# Substitutions in a minibinder against an EthD family reductase

The target was an EthD family reductase from Polyangium.

Target sequence: MYRVTILYPHAEGKRFDLDYYVQKHVPMVRALLGPFGLRSAEVAEGLPRNGAPPPFVVIASMTFDSLEDFQRGMAQHGRQINEDLPSYTDMKPTFQVSRIL

Starting binder sequence: MRSLEEYLAEAREVGAIPDFEERARALIAVVDELHRDYGNDERSFDAWFYDQNGRHARQLLANPGPSADELLNFLVNFTIDVLEVRIEEAAQ

A model of the two together, with the target as the first chain:
Amino acid sequence: MYRVTILYPHAEGKRFDLDYYVQKHVPMVRALLGPFGLRSAEVAEGLPRNGAPPPFVVIASMTFDSLEDFQRGMAQHGRQINEDLPSYTDMKPTFQVSRIL
Amino acid sequence: MRSLEEYLAEAREVGAIPDFEERARALIAVVDELHRDYGNDERSFDAWFYDQNGRHARQLLANPGPSADELLNFLVNFTIDVLEVRIEEAAQ
Repeated sequence: MYRVTILYPHAEGKRFDLDYYVQKHVPMVRALLGPFGLRSAEVAEGLPRNGAPPPFVVIASMTFDSLEDFQRGMAQHGRQINEDLPSYTDMKPTFQVSRIL
Repeated sequence: MRSLEEYLAEAREVGAIPDFEERARALIAVVDELHRDYGNDERSFDAWFYDQNGRHARQLLANPGPSADELLNFLVNFTIDVLEVRIEEAAQ
């Protein structure tokens, strides 16, 4: 099983609307990628530590049985998913693919 | 500027390269050029995607790890699938 992790790096002056992300964006992603084998999607808010901001303000995780499923879903729907980014953030996310041991 | 069909043909040839380092370098060259040619709108999925694929391929080349060949093949196939969708869209 594979994990795709979406990482929103903290940067001074950048915004992230967590309510929109959780209530609107992530449900849209679940609906679009569900037919492509999406097993789970989880959102984690980064917490401050010793008064310092977290390295990532939000970390989202998706689980797929195969990387081919994620690949096909994003090839088909990635533009639609990306077009929603300005509704909740002006950050540029990165992603990491991991094998679950 | 090369067409999407020419890039798709090259990406498929990249996927057939048996040597990991050669395949990684070839993928990097393709996605960097795609980023330059088709990633002009830096807010677009395509610009983000070509940039991310290049970054991941560079990371794999620098620090391969035990799953590096599988992950590199994922990046190649991901590029192929995006190009196929874009070619289909342009034909409509």

Every structure and every judgment of binding below came from computation, and none was measured by experiment.

## 1. Arg43→Asn/Glu70→Tyr

In the starting binder, loop residue Arg43 hydrogen-bonded through its backbone to the target's Asn82, and Glu70 in helix 4 bonded to the target's Tyr2. Replacing both left predicted affinity about the same, and the starting design remained the incumbent. Asn43 kept the backbone bond, while Tyr70 lay against the target's Tyr2 and Leu67, perhaps trading a polar contact for packing of similar worth.

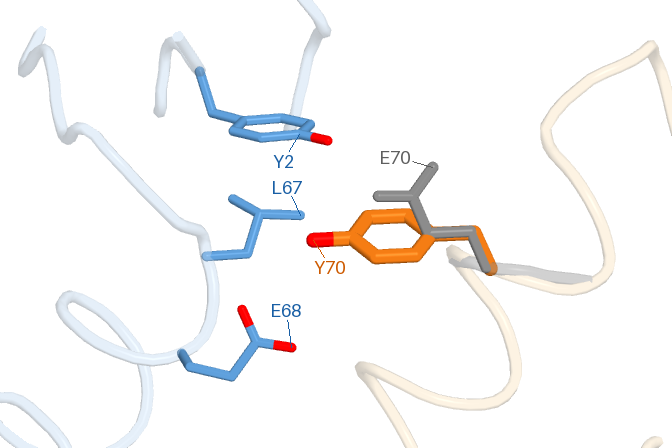
Glu70→Tyr, with the old side chain gray, the new one orange, and target residues Tyr2, Leu67 and Glu68 blue. Here and below, any dashes link polar atoms that lie close in one sampled model; the text goes by what most predictions agree on, which may be fewer bonds.

## 2. His56→Asn/Arg86→Met

His56, in binder helix 3, rested on the target's strand residue Phe95 and hydrogen-bonded to its backbone; Arg86, in helix 4, lay against the target's like-charged Arg79. This variant ranked worse. Both new residues only grazed their partners, and binder Phe45 lost contact with target Met74. Asparagine may have been too short to reach the strand, although neither substitution was tested alone.

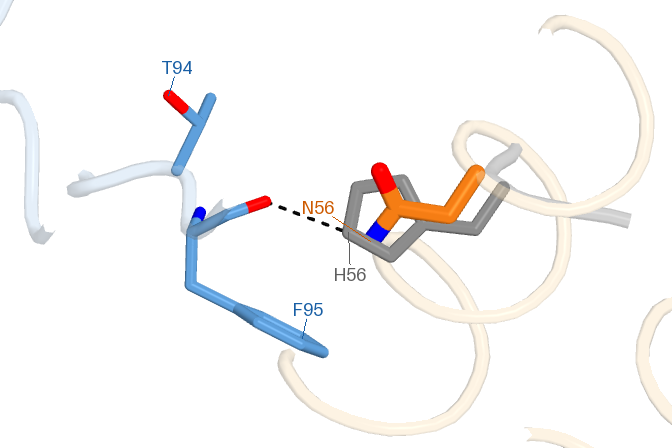
His56→Asn beside target residues Thr94 and Phe95.

## 3. Phe78→Asn

Phe78 projected from binder helix 4 onto Phe70, Gln71 and Met74 of a target helix. With asparagine there, the design was far less likely to bind, by the model. No reliable binding arrangement emerged, so new contacts could not be assigned. A small polar amide probably could not replace an aromatic ring on this largely nonpolar patch.

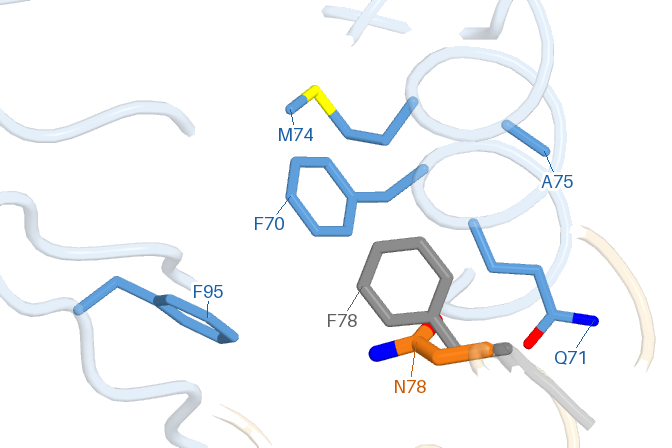
Phe78→Asn with target residues Phe70, Gln71, Met74, Ala75 and Phe95.

## 4. Glu42→Tyr/Asp46→Glu

The binder's loop residue Glu42 brushed target Lys92, and Asp46 in helix 3 formed a salt bridge with target Arg79. Predicted affinity was lower after the double substitution. Glu46 preserved the bridge, whereas Tyr42 found no lasting partner. Removing a negative charge near the lysine was a plausible cause, though the original contact had been faint.

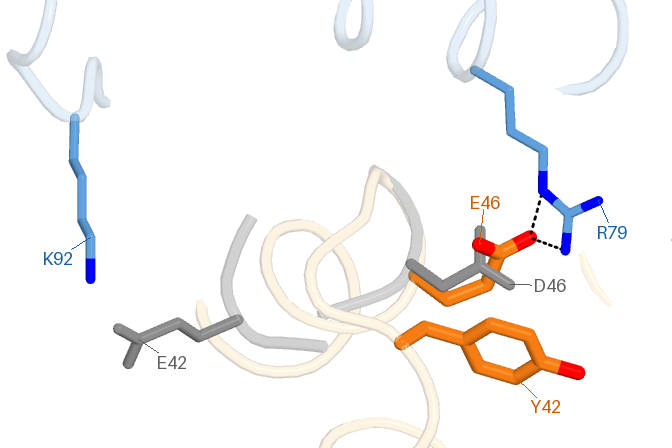
Asp46→Glu and Glu42→Tyr with target residues Arg79 and Lys92.

## 5. Glu42→Arg/Asp81→Ser

Binder Glu42, at the edge of target Lys92, was changed together with Asp81, a helix 4 residue that touched and hydrogen-bonded to target Gln71. The result was inferior by the score. Arg42 held no stable contact, and Ser81 merely skimmed the target's Gln71 and Ala75. New interactions elsewhere, including a salt bridge from binder Glu70 to target Arg99, apparently failed to offset the lost bond, the positive charge near Lys92, or both.

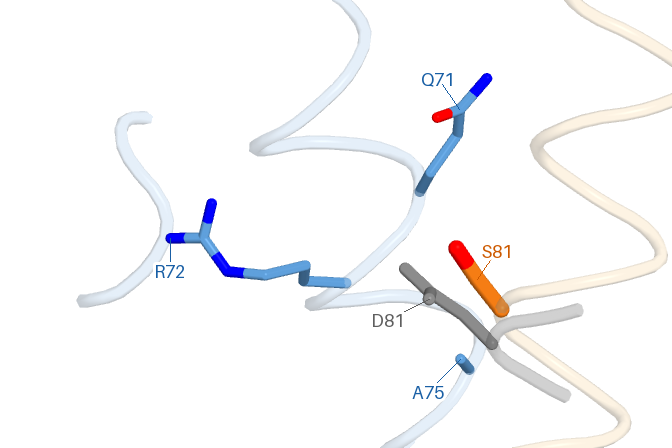
Asp81→Ser near target residues Gln71, Arg72 and Ala75.

## 6. Asp81→Leu

Here binder Asp81, the hydrogen-bond partner of target Gln71, was replaced alone. The substitution was expected to hurt binding. Leu81 packed against the target's Gln71 and Arg72, but its side chain could not hydrogen-bond. Binder Glu70 and Phe74 gained polar contacts, while binder Gln52 lost its packing against target Thr94. Like the serine variant, this suggested that the site favored a carboxylate able to bond with the glutamine.

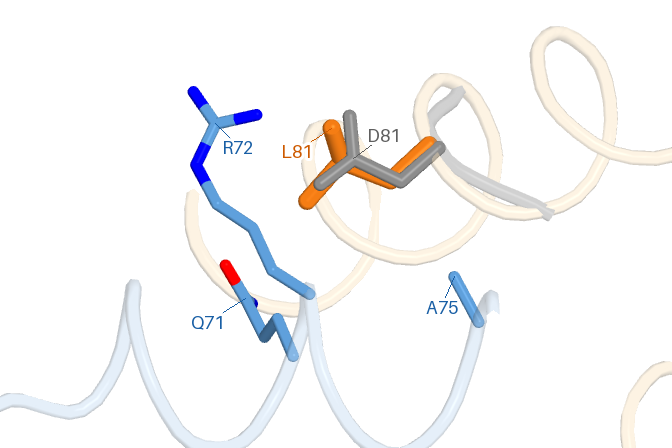
Asp81→Leu near target residues Gln71, Arg72 and Ala75.

## 7. His56→Ile

Isoleucine replaced binder His56, which had both packed against target Phe95 and bonded to its backbone. The variant ranked worse than the incumbent. Ile56 retained the packing but not the bond. Binder Arg55 now bonded to the Phe95 backbone, seemingly an incomplete substitute for a polar group at position 56.

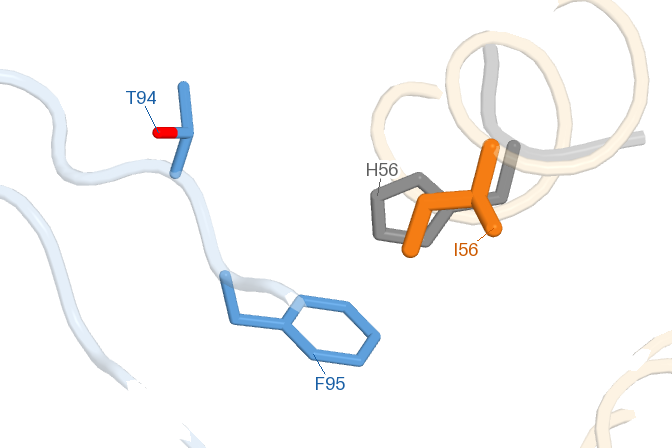
His56→Ile beside target residues Thr94 and Phe95.

## 8. His56→Val

The same binder histidine, with its hold on target Phe95, was next exchanged for valine. Predicted affinity was much lower. Val56 made no persistent contact, binder Trp48 lost its bond to the backbone of target Pro93, and binder Gln52 stopped packing against target Thr94 and Phe95. A side chain both short and nonpolar appeared to loosen helix 3 along the strand.

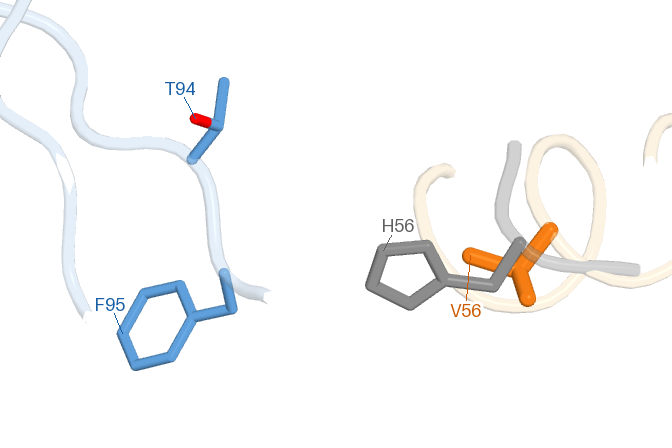
His56→Val beside target residues Thr94 and Phe95.

## 9. Asn77→His/Arg86→Glu

In binder helix 4, Asn77 lightly touched target Gln71, and Arg86 sat close to the positive charge of target Arg79. By the model, the variant was about as likely to bind as the incumbent, which was retained. His77 remained peripheral, Glu86 formed a salt bridge with Arg79, and binder Phe45 lost contact with target Met74. That loss may have cancelled any benefit from turning repulsion into attraction.

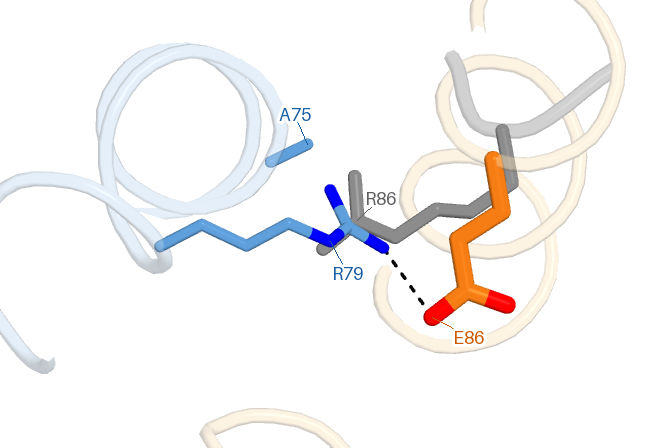
Arg86→Glu with target residues Ala75 and Arg79.

## 10. Asp46→Glu/Ser67→Ala

Binder Asp46 was paired with target Arg79, while the binder's loop residue Ser67 scarcely reached target Arg99. The substitutions left the ranking essentially unchanged and were not kept. Glu46 maintained the salt bridge, Ala67 had no regular partner, and binder Phe45 again parted from target Met74. Either acid seemed able to serve the long, flexible arginine.

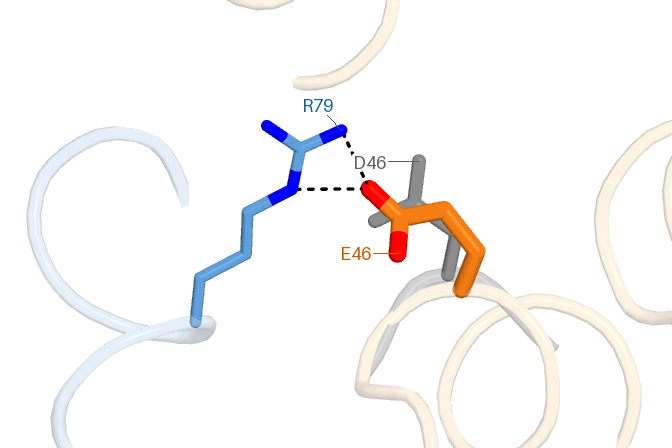
Asp46→Glu opposite target residue Arg79.

## 11. Arg43→Trp

Binder Arg43 had engaged the target only through its backbone bond to Asn82. With tryptophan, predicted affinity was higher, and this variant became the incumbent. Trp43 kept the bond and packed against the target's Leu85, Asp90 and Lys92, although binder Phe74 lost its packing against target Gln71. The broad indole probably helped by covering surface that neither arginine nor asparagine had used.

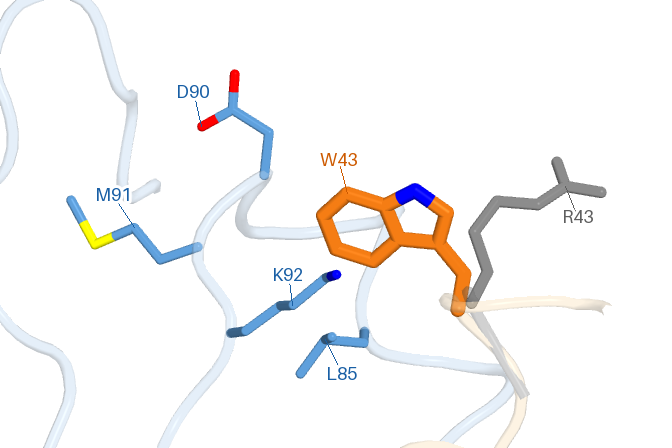
Arg43→Trp among target residues Leu85, Asp90, Met91 and Lys92.

## 12. Glu42→Asn/Glu89→Ala

In the new incumbent, Glu42 formed a salt bridge with target Lys92, and Glu89 in helix 4 formed another with target Arg79. Neutralizing both gave a design inferior by the score. Asn42 bonded to Lys92 through its backbone, Ala89 lost touch with the target, and binder Trp43 gained contact with target Met91. The missing bridges were the likely cause, in proportions that could not be separated.

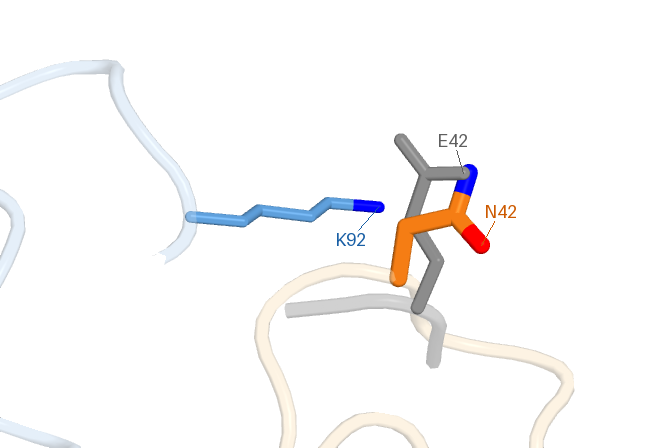
Glu42→Asn beside target residue Lys92.

## 13. Phe45→His

Phe45, in binder helix 3, lay across the target's Met74, Gly78, Arg79 and Asn82. The histidine variant ranked far worse. His45 sustained none of those contacts, though binder Trp48 gained packing against target Pro93. Glycine leaves a hollow on a helix surface, and the larger, nonpolar phenyl ring presumably filled it better than imidazole could.

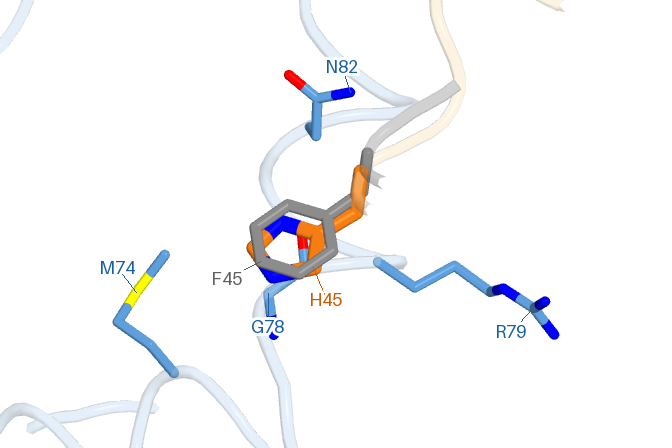
Phe45→His with target residues Met74, Gly78, Arg79 and Asn82.

## 14. Ala11→Leu/Asp46→Glu

Ala11, in binder helix 1, had no consistent target contact, and binder Asp46 was bridged to target Arg79. Together the substitutions were expected to help, and both joined Trp43 in the incumbent. Leu11 stayed off the interface and Glu46 kept the bridge, so the contacts did not explain the gain. Since earlier Glu46 variants had brought no improvement, leucine may have helped within the binder, but it was never tested alone.

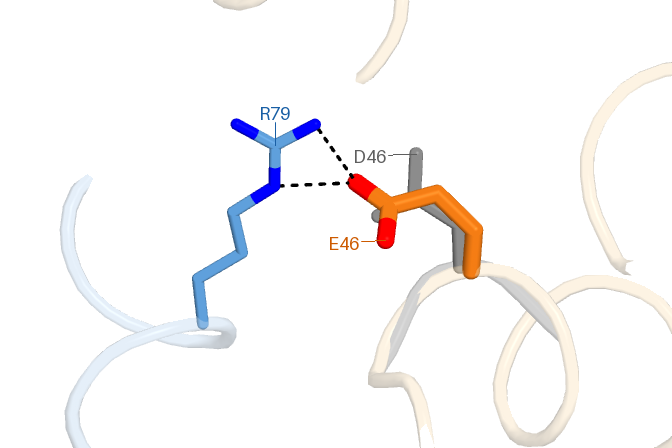
Asp46→Glu with target residue Arg79.

## 15. Asn77→Ser

By this stage, binder Asn77 hydrogen-bonded through its backbone to target Gln71. Serine made no appreciable difference to predicted affinity, and the incumbent stood. Ser77 also bonded to Gln71, suggesting that one small polar residue could stand in for another here.

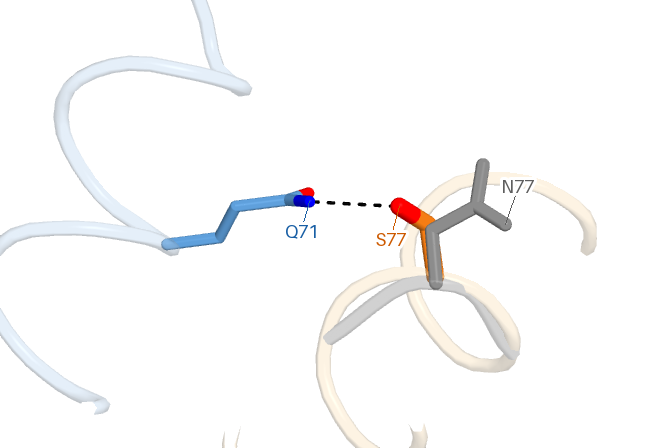
Asn77→Ser beside target residue Gln71.

## 16. His35→Arg/Asn53→Ala

His35, in binder helix 2, lacked a stable target partner, and Asn53 in helix 3 only grazed target Phe95. The variant was more likely to bind, by the model, and became the incumbent. Neither new residue steadily touched the target. However, binder Glu42 gained a backbone bond to target Lys92, binder Phe45 packed against target Met74, and binder Gln52 bonded to target Thr94. One or both substitutions may have let neighboring residues settle more closely.

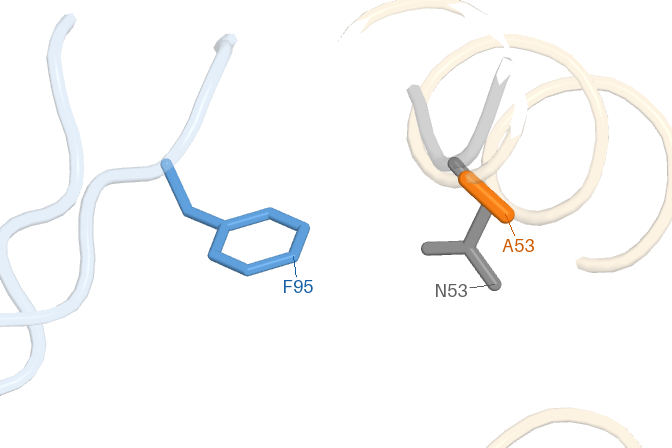
Asn53→Ala near target residue Phe95.

## 17. Glu42→Asp/Glu70→Arg

Binder Glu42 held target Lys92 by a backbone bond and a salt bridge; binder Glu70 bonded to the target's Tyr2 and bridged to its Arg99. The variant ranked about level with the incumbent and was not adopted. Asp42 kept only the backbone bond, and Arg70 just brushed Tyr2. These bridges apparently contributed little, as often happens with ion pairs exposed to water.

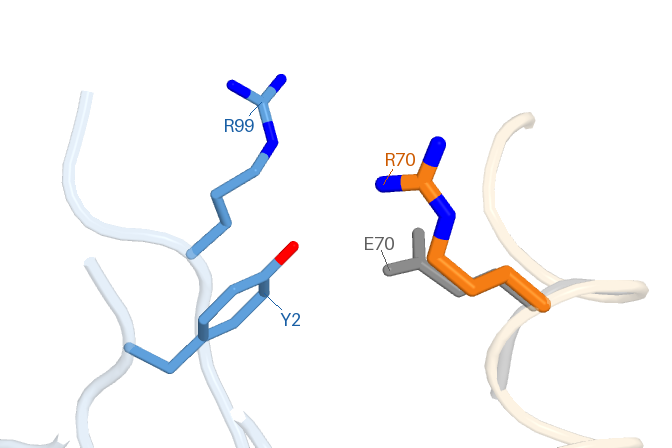
Glu70→Arg with target residues Tyr2 and Arg99.

## 18. Glu13→Arg/His56→Gln

Glu13, in binder helix 1, made no lasting target contact, while binder His56 still packed against target Phe95 and bonded to its backbone. The pair of substitutions was roughly neutral by the score, leaving the incumbent in place. Arg13 stayed off the interface, Gln56 reproduced both histidine interactions, and binder Phe74 gained contact with Phe95. Glutamine seemed to offer the combination of reach and hydrogen bonding that asparagine, isoleucine and valine had lacked.

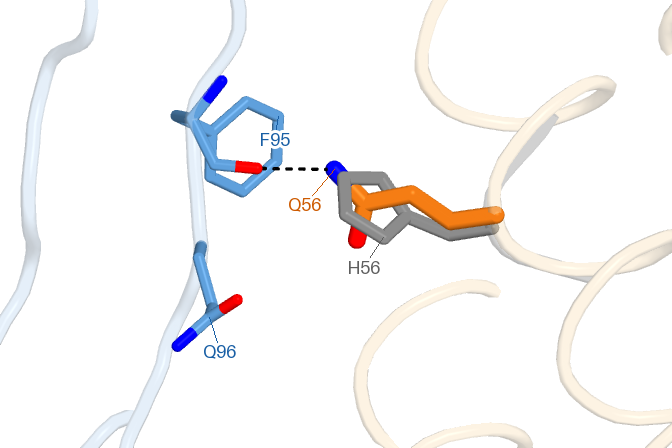
His56→Gln beside target residues Phe95 and Gln96.

## The final design and what the predictions favored

The best design was variant 16, carrying Ala11→Leu/His35→Arg/Arg43→Trp/Asp46→Glu/Asn53→Ala. It ranked far better than the start, and its interface was predicted with confidence.

Final binder sequence: MRSLEEYLAELREVGAIPDFEERARALIAVVDELRRDYGNDEWSFEAWFYDQAGRHARQLLANPGPSADELLNFLVNFTIDVLEVRIEEAAQ

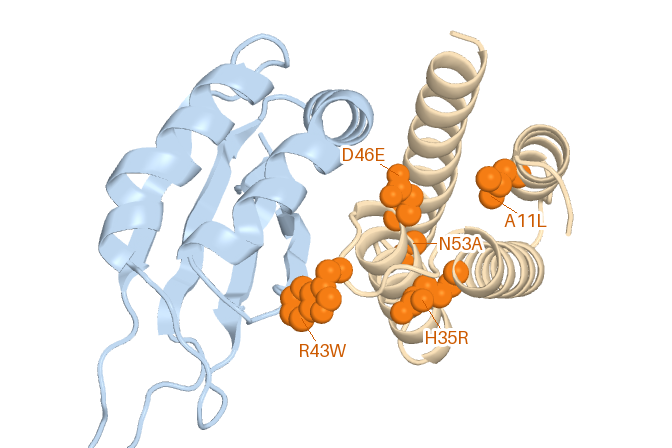
The whole final complex, with the target pale blue, the binder pale orange, and side chains that differ from the start as orange spheres.

The predictions favored a binder anchored by large aromatic side chains: Phe45 and Phe78 against the target's helical surface from Phe70 to Asn82, and Trp43 against its loop at Asp90 and Lys92. Around the target's Pro93, Thr94 and Phe95, they favored packing combined with hydrogen bonds, supplied by binder Trp48, Gln52 and a sufficiently long polar residue, histidine or glutamine, at position 56.

The preferred designs also kept binder Asp81 for target Gln71, and acids at binder positions 46 and 89 for target Arg79 and at 42 for target Lys92, although the evidence for those last three came only from paired substitutions. Binder positions 70, 77 and 86 tolerated varied chemistry, and an added salt bridge did not guarantee higher predicted affinity. The changes to avoid, by the model, were smaller polar residues at binder positions 45 and 78, short or nonpolar ones at 56, and loss of the hydrogen bond at 81.